Our target is a bacterial DUF4406 domain-containing protein: MKVYLAGPMTGYVGHNFPAFNYAAKVLRDRGFEVINPAELVEDPTKPWEYYMRRDIPLLCECEAIALLPGWTESRGADLEDSIANALGMPEIIVSDYVAPIDQHNIHGKKEPING

We start from this 86-residue minibinder: MIKLEEIIKEVYAKAEEFDEDILDEFEVSGEEIFELANSDDPIKEKLAKILAEYFEIGEKEGIDSDEIYKEIAILLIKILKKLKKQ

The site is mostly helical. One target stretch, Trp48 to Glu61, mixes hydrophobic and charged side chains; another, Leu79 to Met89, presents a largely nonpolar surface. The binder meets them with helices 4 and 5. Every structure and outcome here is computed, and nothing is measured in an assay.

## Mutant 1

Were the binder to take on K60Y/I79W/L83A, the predicted result would be a large loss of binding. Binder Ile79 starts against target Cys60 and Leu87, where tryptophan may be too bulky. But no reliable complex emerges, and we cannot separate the mutations.

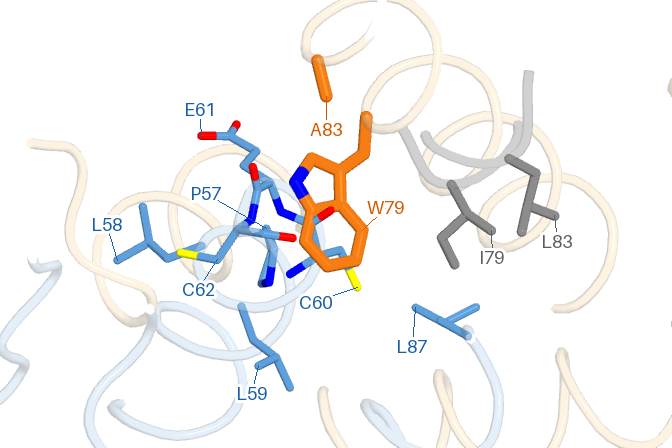
I79W/L83A overlaid on the earlier pose near target Cys60 and Leu87, with old side chains gray, new ones orange and target residues blue. Here and below, any dashes link polar atoms that lie close in one sampled model; the text follows the consensus of the predictions, so the two can differ.

## Mutant 2

With E32D/L76Y, the starting design is expected to remain the better binder. Neither position steadily touches the target before or after, so the contacts offer no explanation.

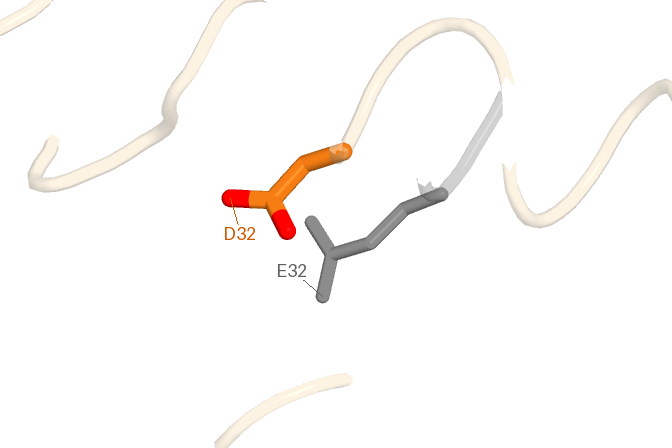
E32D, with no target residue close enough to draw.

## Mutant 3

The E53T/E61L variant is predicted to bind more strongly than the best design so far. Binder Thr53 settles against target Leu79, which the glutamate only grazed. Binder Leu61 trades a salt bridge to target Arg53 for packing against it, still touching Glu49 and Tyr50, and binder Ile57 now reaches that arginine too. Nonpolar contact may suit these spots better than charge. We keep both mutations.

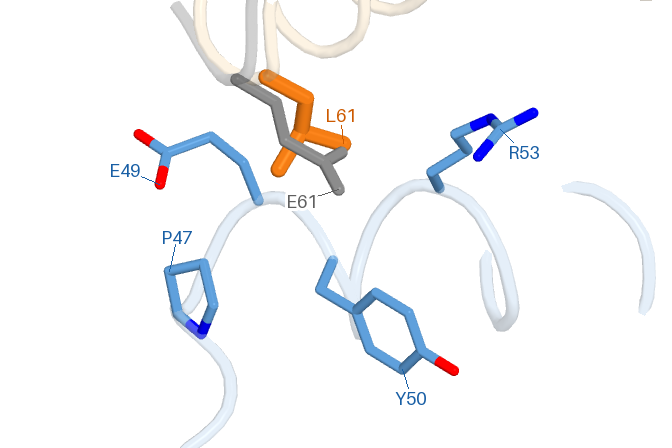
E61L beside target Glu49, Tyr50 and Arg53.

## Mutant 4

Next, L47I/T53E/I79L in the binder weakens predicted binding. The restored glutamate again only brushes target Leu79, and binder Leu75 leaves target Pro57. Binder residue 79 keeps its partners, while 47 loses a faint touch on target Leu87. This fits a preference for threonine at 53 without isolating it.

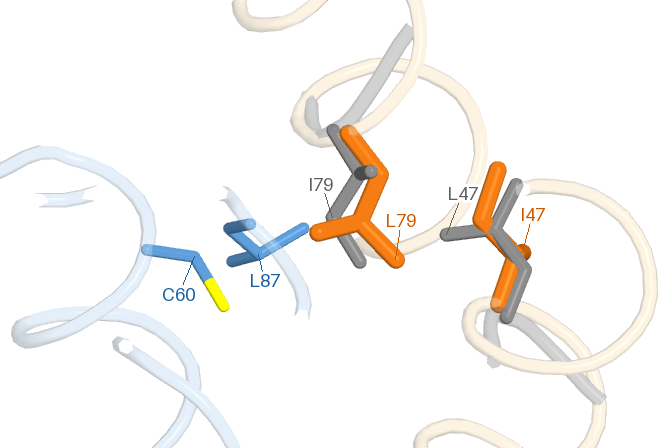
I79L and L47I near target Cys60 and Leu87.

## Mutant 5

If the binder is given K82I, it is expected to bind better. The lysine's hydrogen bond to the backbone of target Cys62 goes, but isoleucine keeps the packing on Cys60, Leu87 and Met89, a nonpolar patch that plausibly prefers an uncharged partner. Binder Leu75, Lys78 and Gln86 also gain contacts. We carry K82I forward.

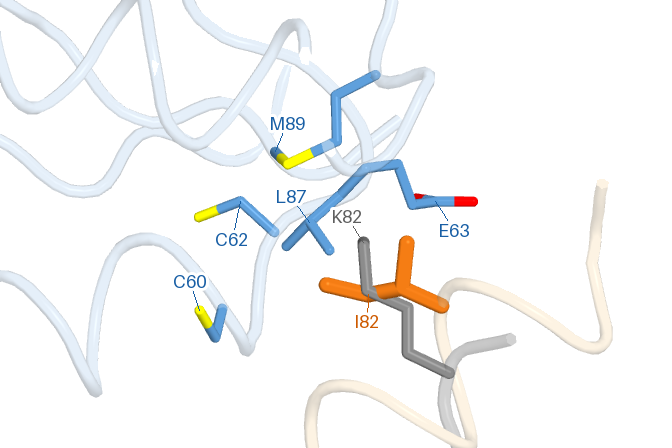
K82I among target Cys60, Cys62, Leu87 and Met89.

## Mutant 6

A48G/I63L/K84V sharply weakens modelled binding. Binder residue 63 still touches target Arg53, and the other two make no steady contact. Yet binder Tyr54 loses a backbone hydrogen bond, and Ile57 and Leu75 slip off target Trp48 and Ile56, respectively. Perhaps glycine loosens helix 4.

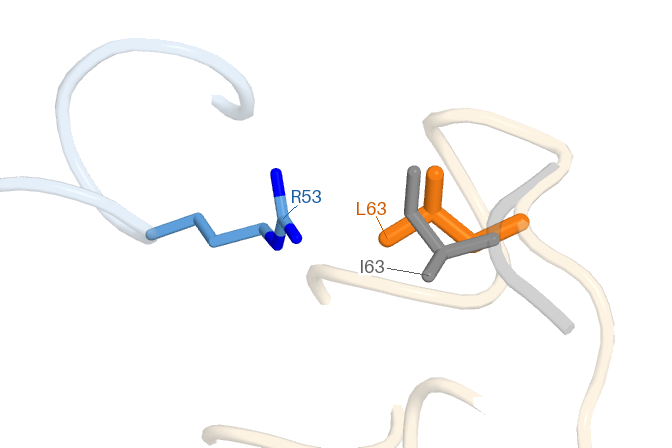
I63L beside target Arg53.

## Mutant 7

Were we to adopt G58L/A73L, we would expect a loss of binding. Binder Leu58 adds packing on target Arg53 and Gln86 gains a hydrogen bond, but Ile82 loses target Met89. Binder residue 73 stays off the interface. Larger side chains may shift the helices, so a new contact need not be a net gain.

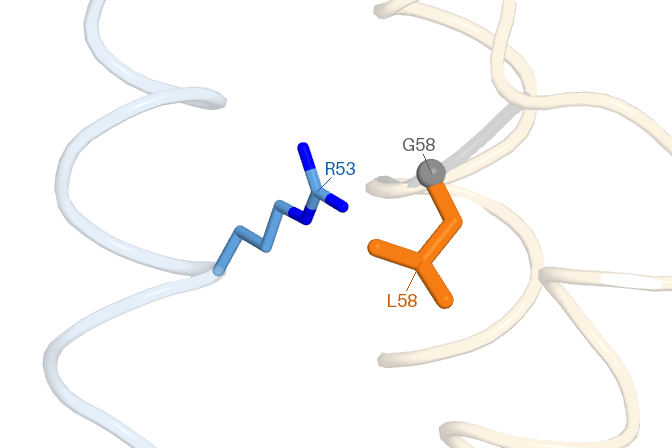
G58L beside target Arg53.

## Mutant 8

If I57Q/I63A goes ahead, the best design so far remains much the better binder in prediction. Binder Ile57 normally nestles among target Trp48, Glu49, Met52 and Arg53, with Ile63 also against that arginine. Making one polar and shortening the other probably strips away this packing, though the mutant has no dependable pose to inspect.

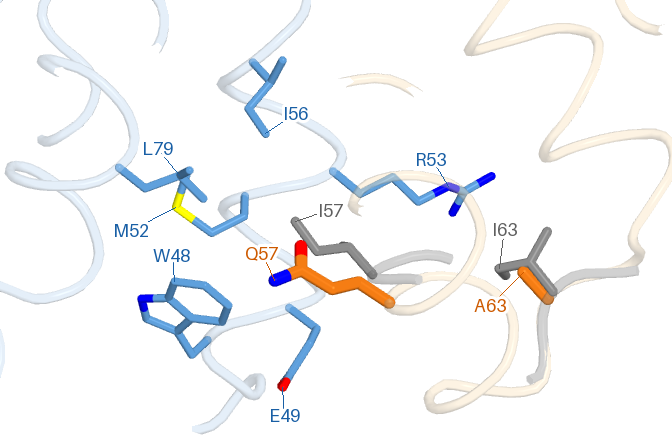
I57Q/I63A laid onto the earlier pose near target Trp48, Met52 and Arg53.

## Mutant 9

The M1S/P42E/E71D variant is predicted to bind on par with the best design so far. Binder Asp71, although shorter, preserves the salt bridge to target Arg53, and the other two positions lie off the interface. Binder Gln86 gains a hydrogen bond while Ile79 loses target Cys60. We leave these mutations behind.

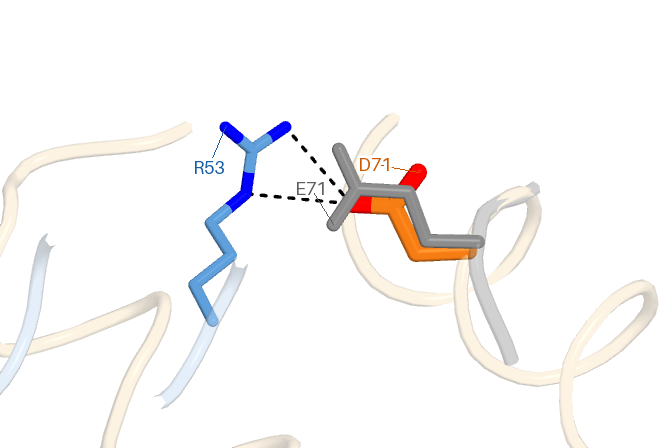
E71D beside target Arg53.

## Mutant 10

Now G30R/S65E/K85A in the binder strengthens computed binding. None of these residues steadily contacts the target, but binder Gln86 gains hydrogen bonds to the backbone of target Leu87 and Gly88. The effect may be indirect, perhaps through steadier helices. We keep all three without knowing which matters.

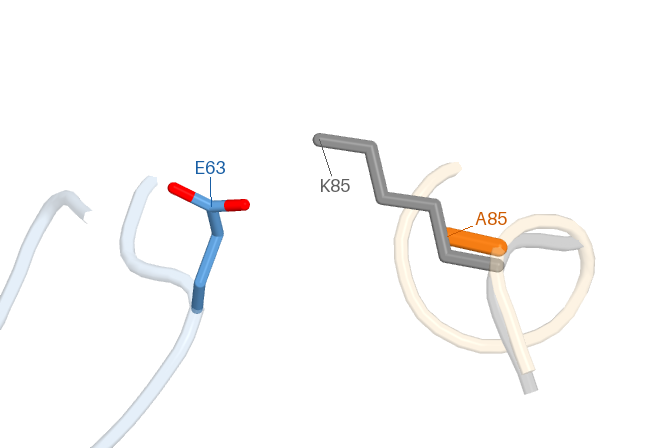
K85A near target Glu63.

## Mutant 11

Give the binder I57V, and it is predicted to bind far worse. Valine still touches target Glu49, Met52 and Arg53, but no longer reaches Trp48. Only one methylene group is missing, which suggests that this position needs reach as well as hydrophobicity.

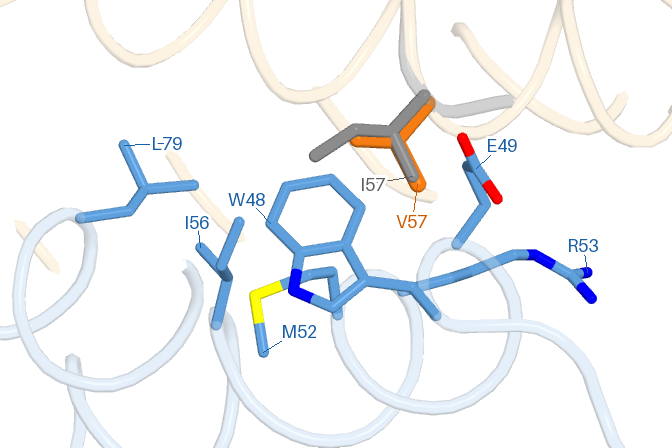
I57V among target Trp48, Glu49, Met52 and Arg53.

## Mutant 12

E67N/K78S greatly weakens predicted binding. Binder Glu67 only skims target Arg53, whereas Lys78 lies against target Cys60 and forms a salt bridge with Glu61. Serine has neither the length nor the charge for that, making it the likelier cause, although no trustworthy pose is available to check.

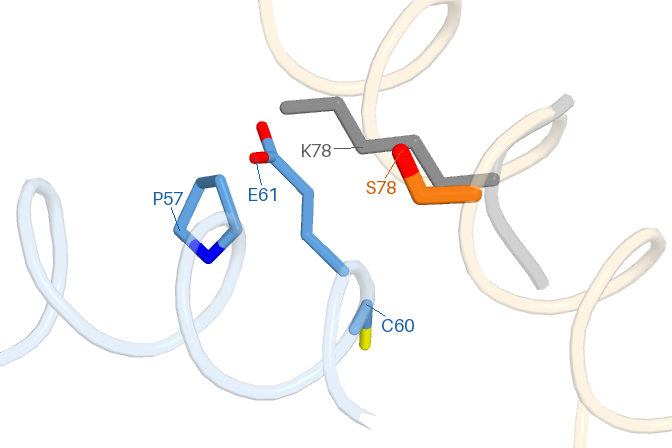
K78S overlaid on the earlier pose near target Pro57, Cys60 and Glu61.

## Mutant 13

With Y54F/I82N/L83F, the expected result is a large loss of binding, and the placement becomes uncertain. Phenylalanine lacks the hydroxyl with which binder Tyr54 probably bonds to the backbone of target Arg53. Asparagine makes binder position 82 polar, and position 83 grows bulkier beside target Leu87. Any of these could contribute.

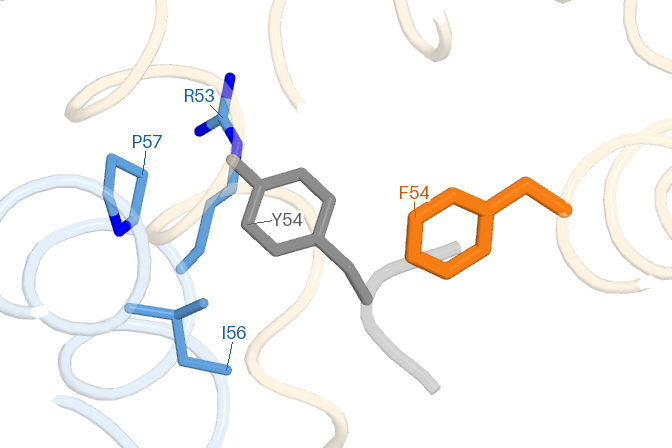
Y54F laid onto the earlier pose near target Arg53, Ile56 and Pro57.

## Mutant 14

If I57L/E67D/L75D goes ahead, the best design so far is predicted to stay far ahead. Binder Leu75 rests on target Ile56 and Cys60, where a partly buried aspartate would likely be costly. Leucine also changes the branching at binder position 57. Without a credible complex, we cannot apportion the loss.

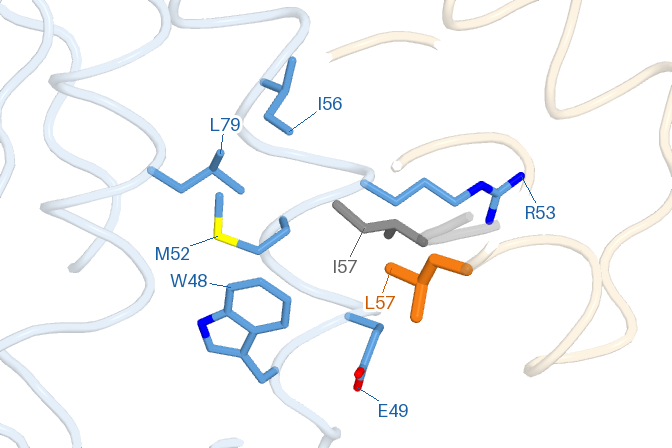
I57L overlaid on the earlier pose near target Trp48, Met52 and Arg53.

## Mutant 15

The Y54H/K78Q variant is expected to bind much more weakly. Binder His54 still touches target Arg53 and Pro57, but loses Ile56 and the backbone hydrogen bond. Binder Gln78 gives up target Cys60 and reduces the Glu61 salt bridge to a hydrogen bond. Binder Ile57 and Ile82 shed contacts too, suggesting that the whole interface loosens.

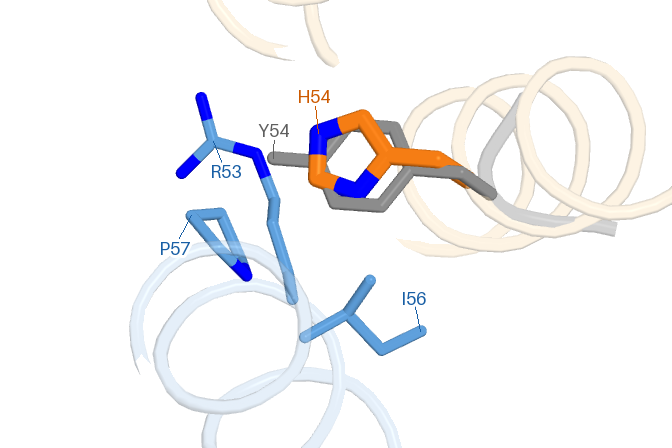
Y54H beside target Arg53, Ile56 and Pro57.

## Mutant 16

I82P/Q86W in the binder severely weakens modelled binding and leaves no convincing pose. Proline probably disrupts helix 5 where it meets target Cys60, Leu87 and Met89. Tryptophan may also be unable to reproduce the glutamine's hydrogen bonds to the target backbone.

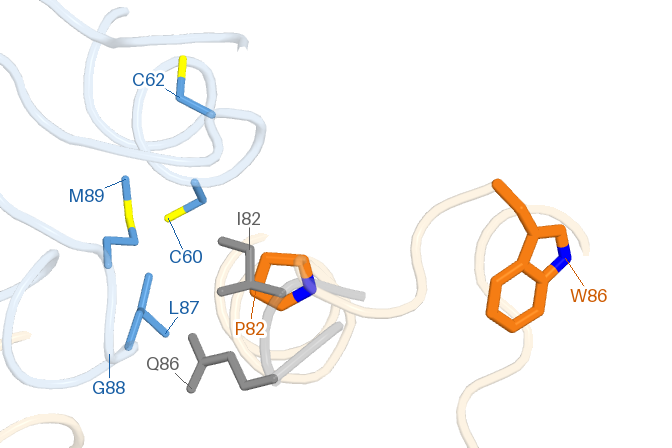
I82P/Q86W laid onto the earlier pose near target Cys60, Leu87, Gly88 and Met89.

## Mutant 17

If the binder is given Q86E, it is predicted to bind worse. Glutamate still touches target Gly88, but the hydrogen bonds to the Leu87 and Gly88 backbone disappear. A likely reason is that glutamine's amide can donate to backbone carbonyls, while a carboxylate cannot.

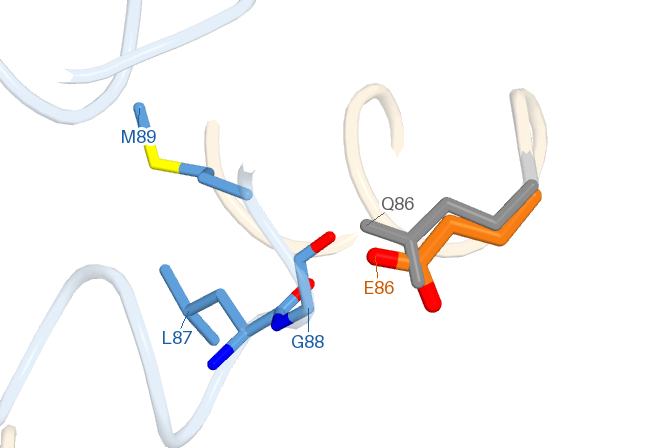
Q86E beside target Leu87, Gly88 and Met89.

## What this target wants

The best design overall is mutant 10, carrying G30R/E53T/E61L/S65E/K82I/K85A. Its modelled interface is confident, and it is predicted to bind far better than the start: MIKLEEIIKEVYAKAEEFDEDILDEFEVSREEIFELANSDDPIKEKLAKILATYFEIGEKLGIDEDEIYKEIAILLIKILKILKAQ

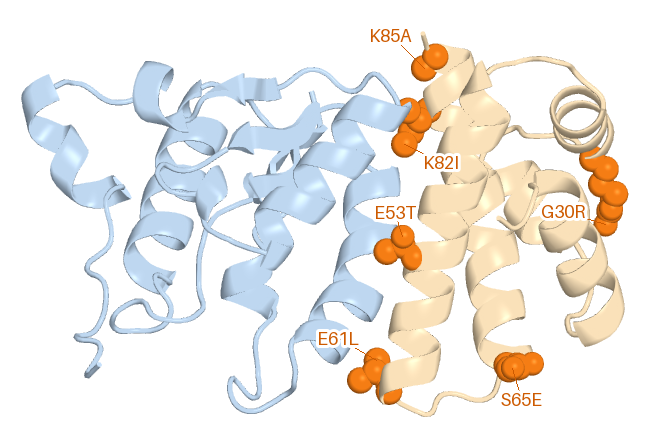
The final complex, target pale blue and binder pale orange, with side chains that differ from the start as orange spheres.

On binder helix 4, the predictions favor isoleucine at 57, long enough to reach target Trp48, and tyrosine at 54, packing on target Ile56 and Pro57 while bonding to the Arg53 backbone. Uncharged Thr53 and Leu61 are favored as a pair. On helix 5, they favor aliphatic side chains at 75, 79 and especially 82, covering target Ile56, Cys60, Leu87 and Met89.

Around that packing, they favor specific polar partners: an acid at binder position 71 for target Arg53, lysine at 78 for target Glu61, and glutamine at 86 for the target backbone. The clearest things to avoid are shortening binder Ile57, or putting lysine at 82 or glutamate at 86. Combined mutations also argue, less directly, against polar or oversized replacements in the hydrophobic patches, and against proline or glycine within the binding helices.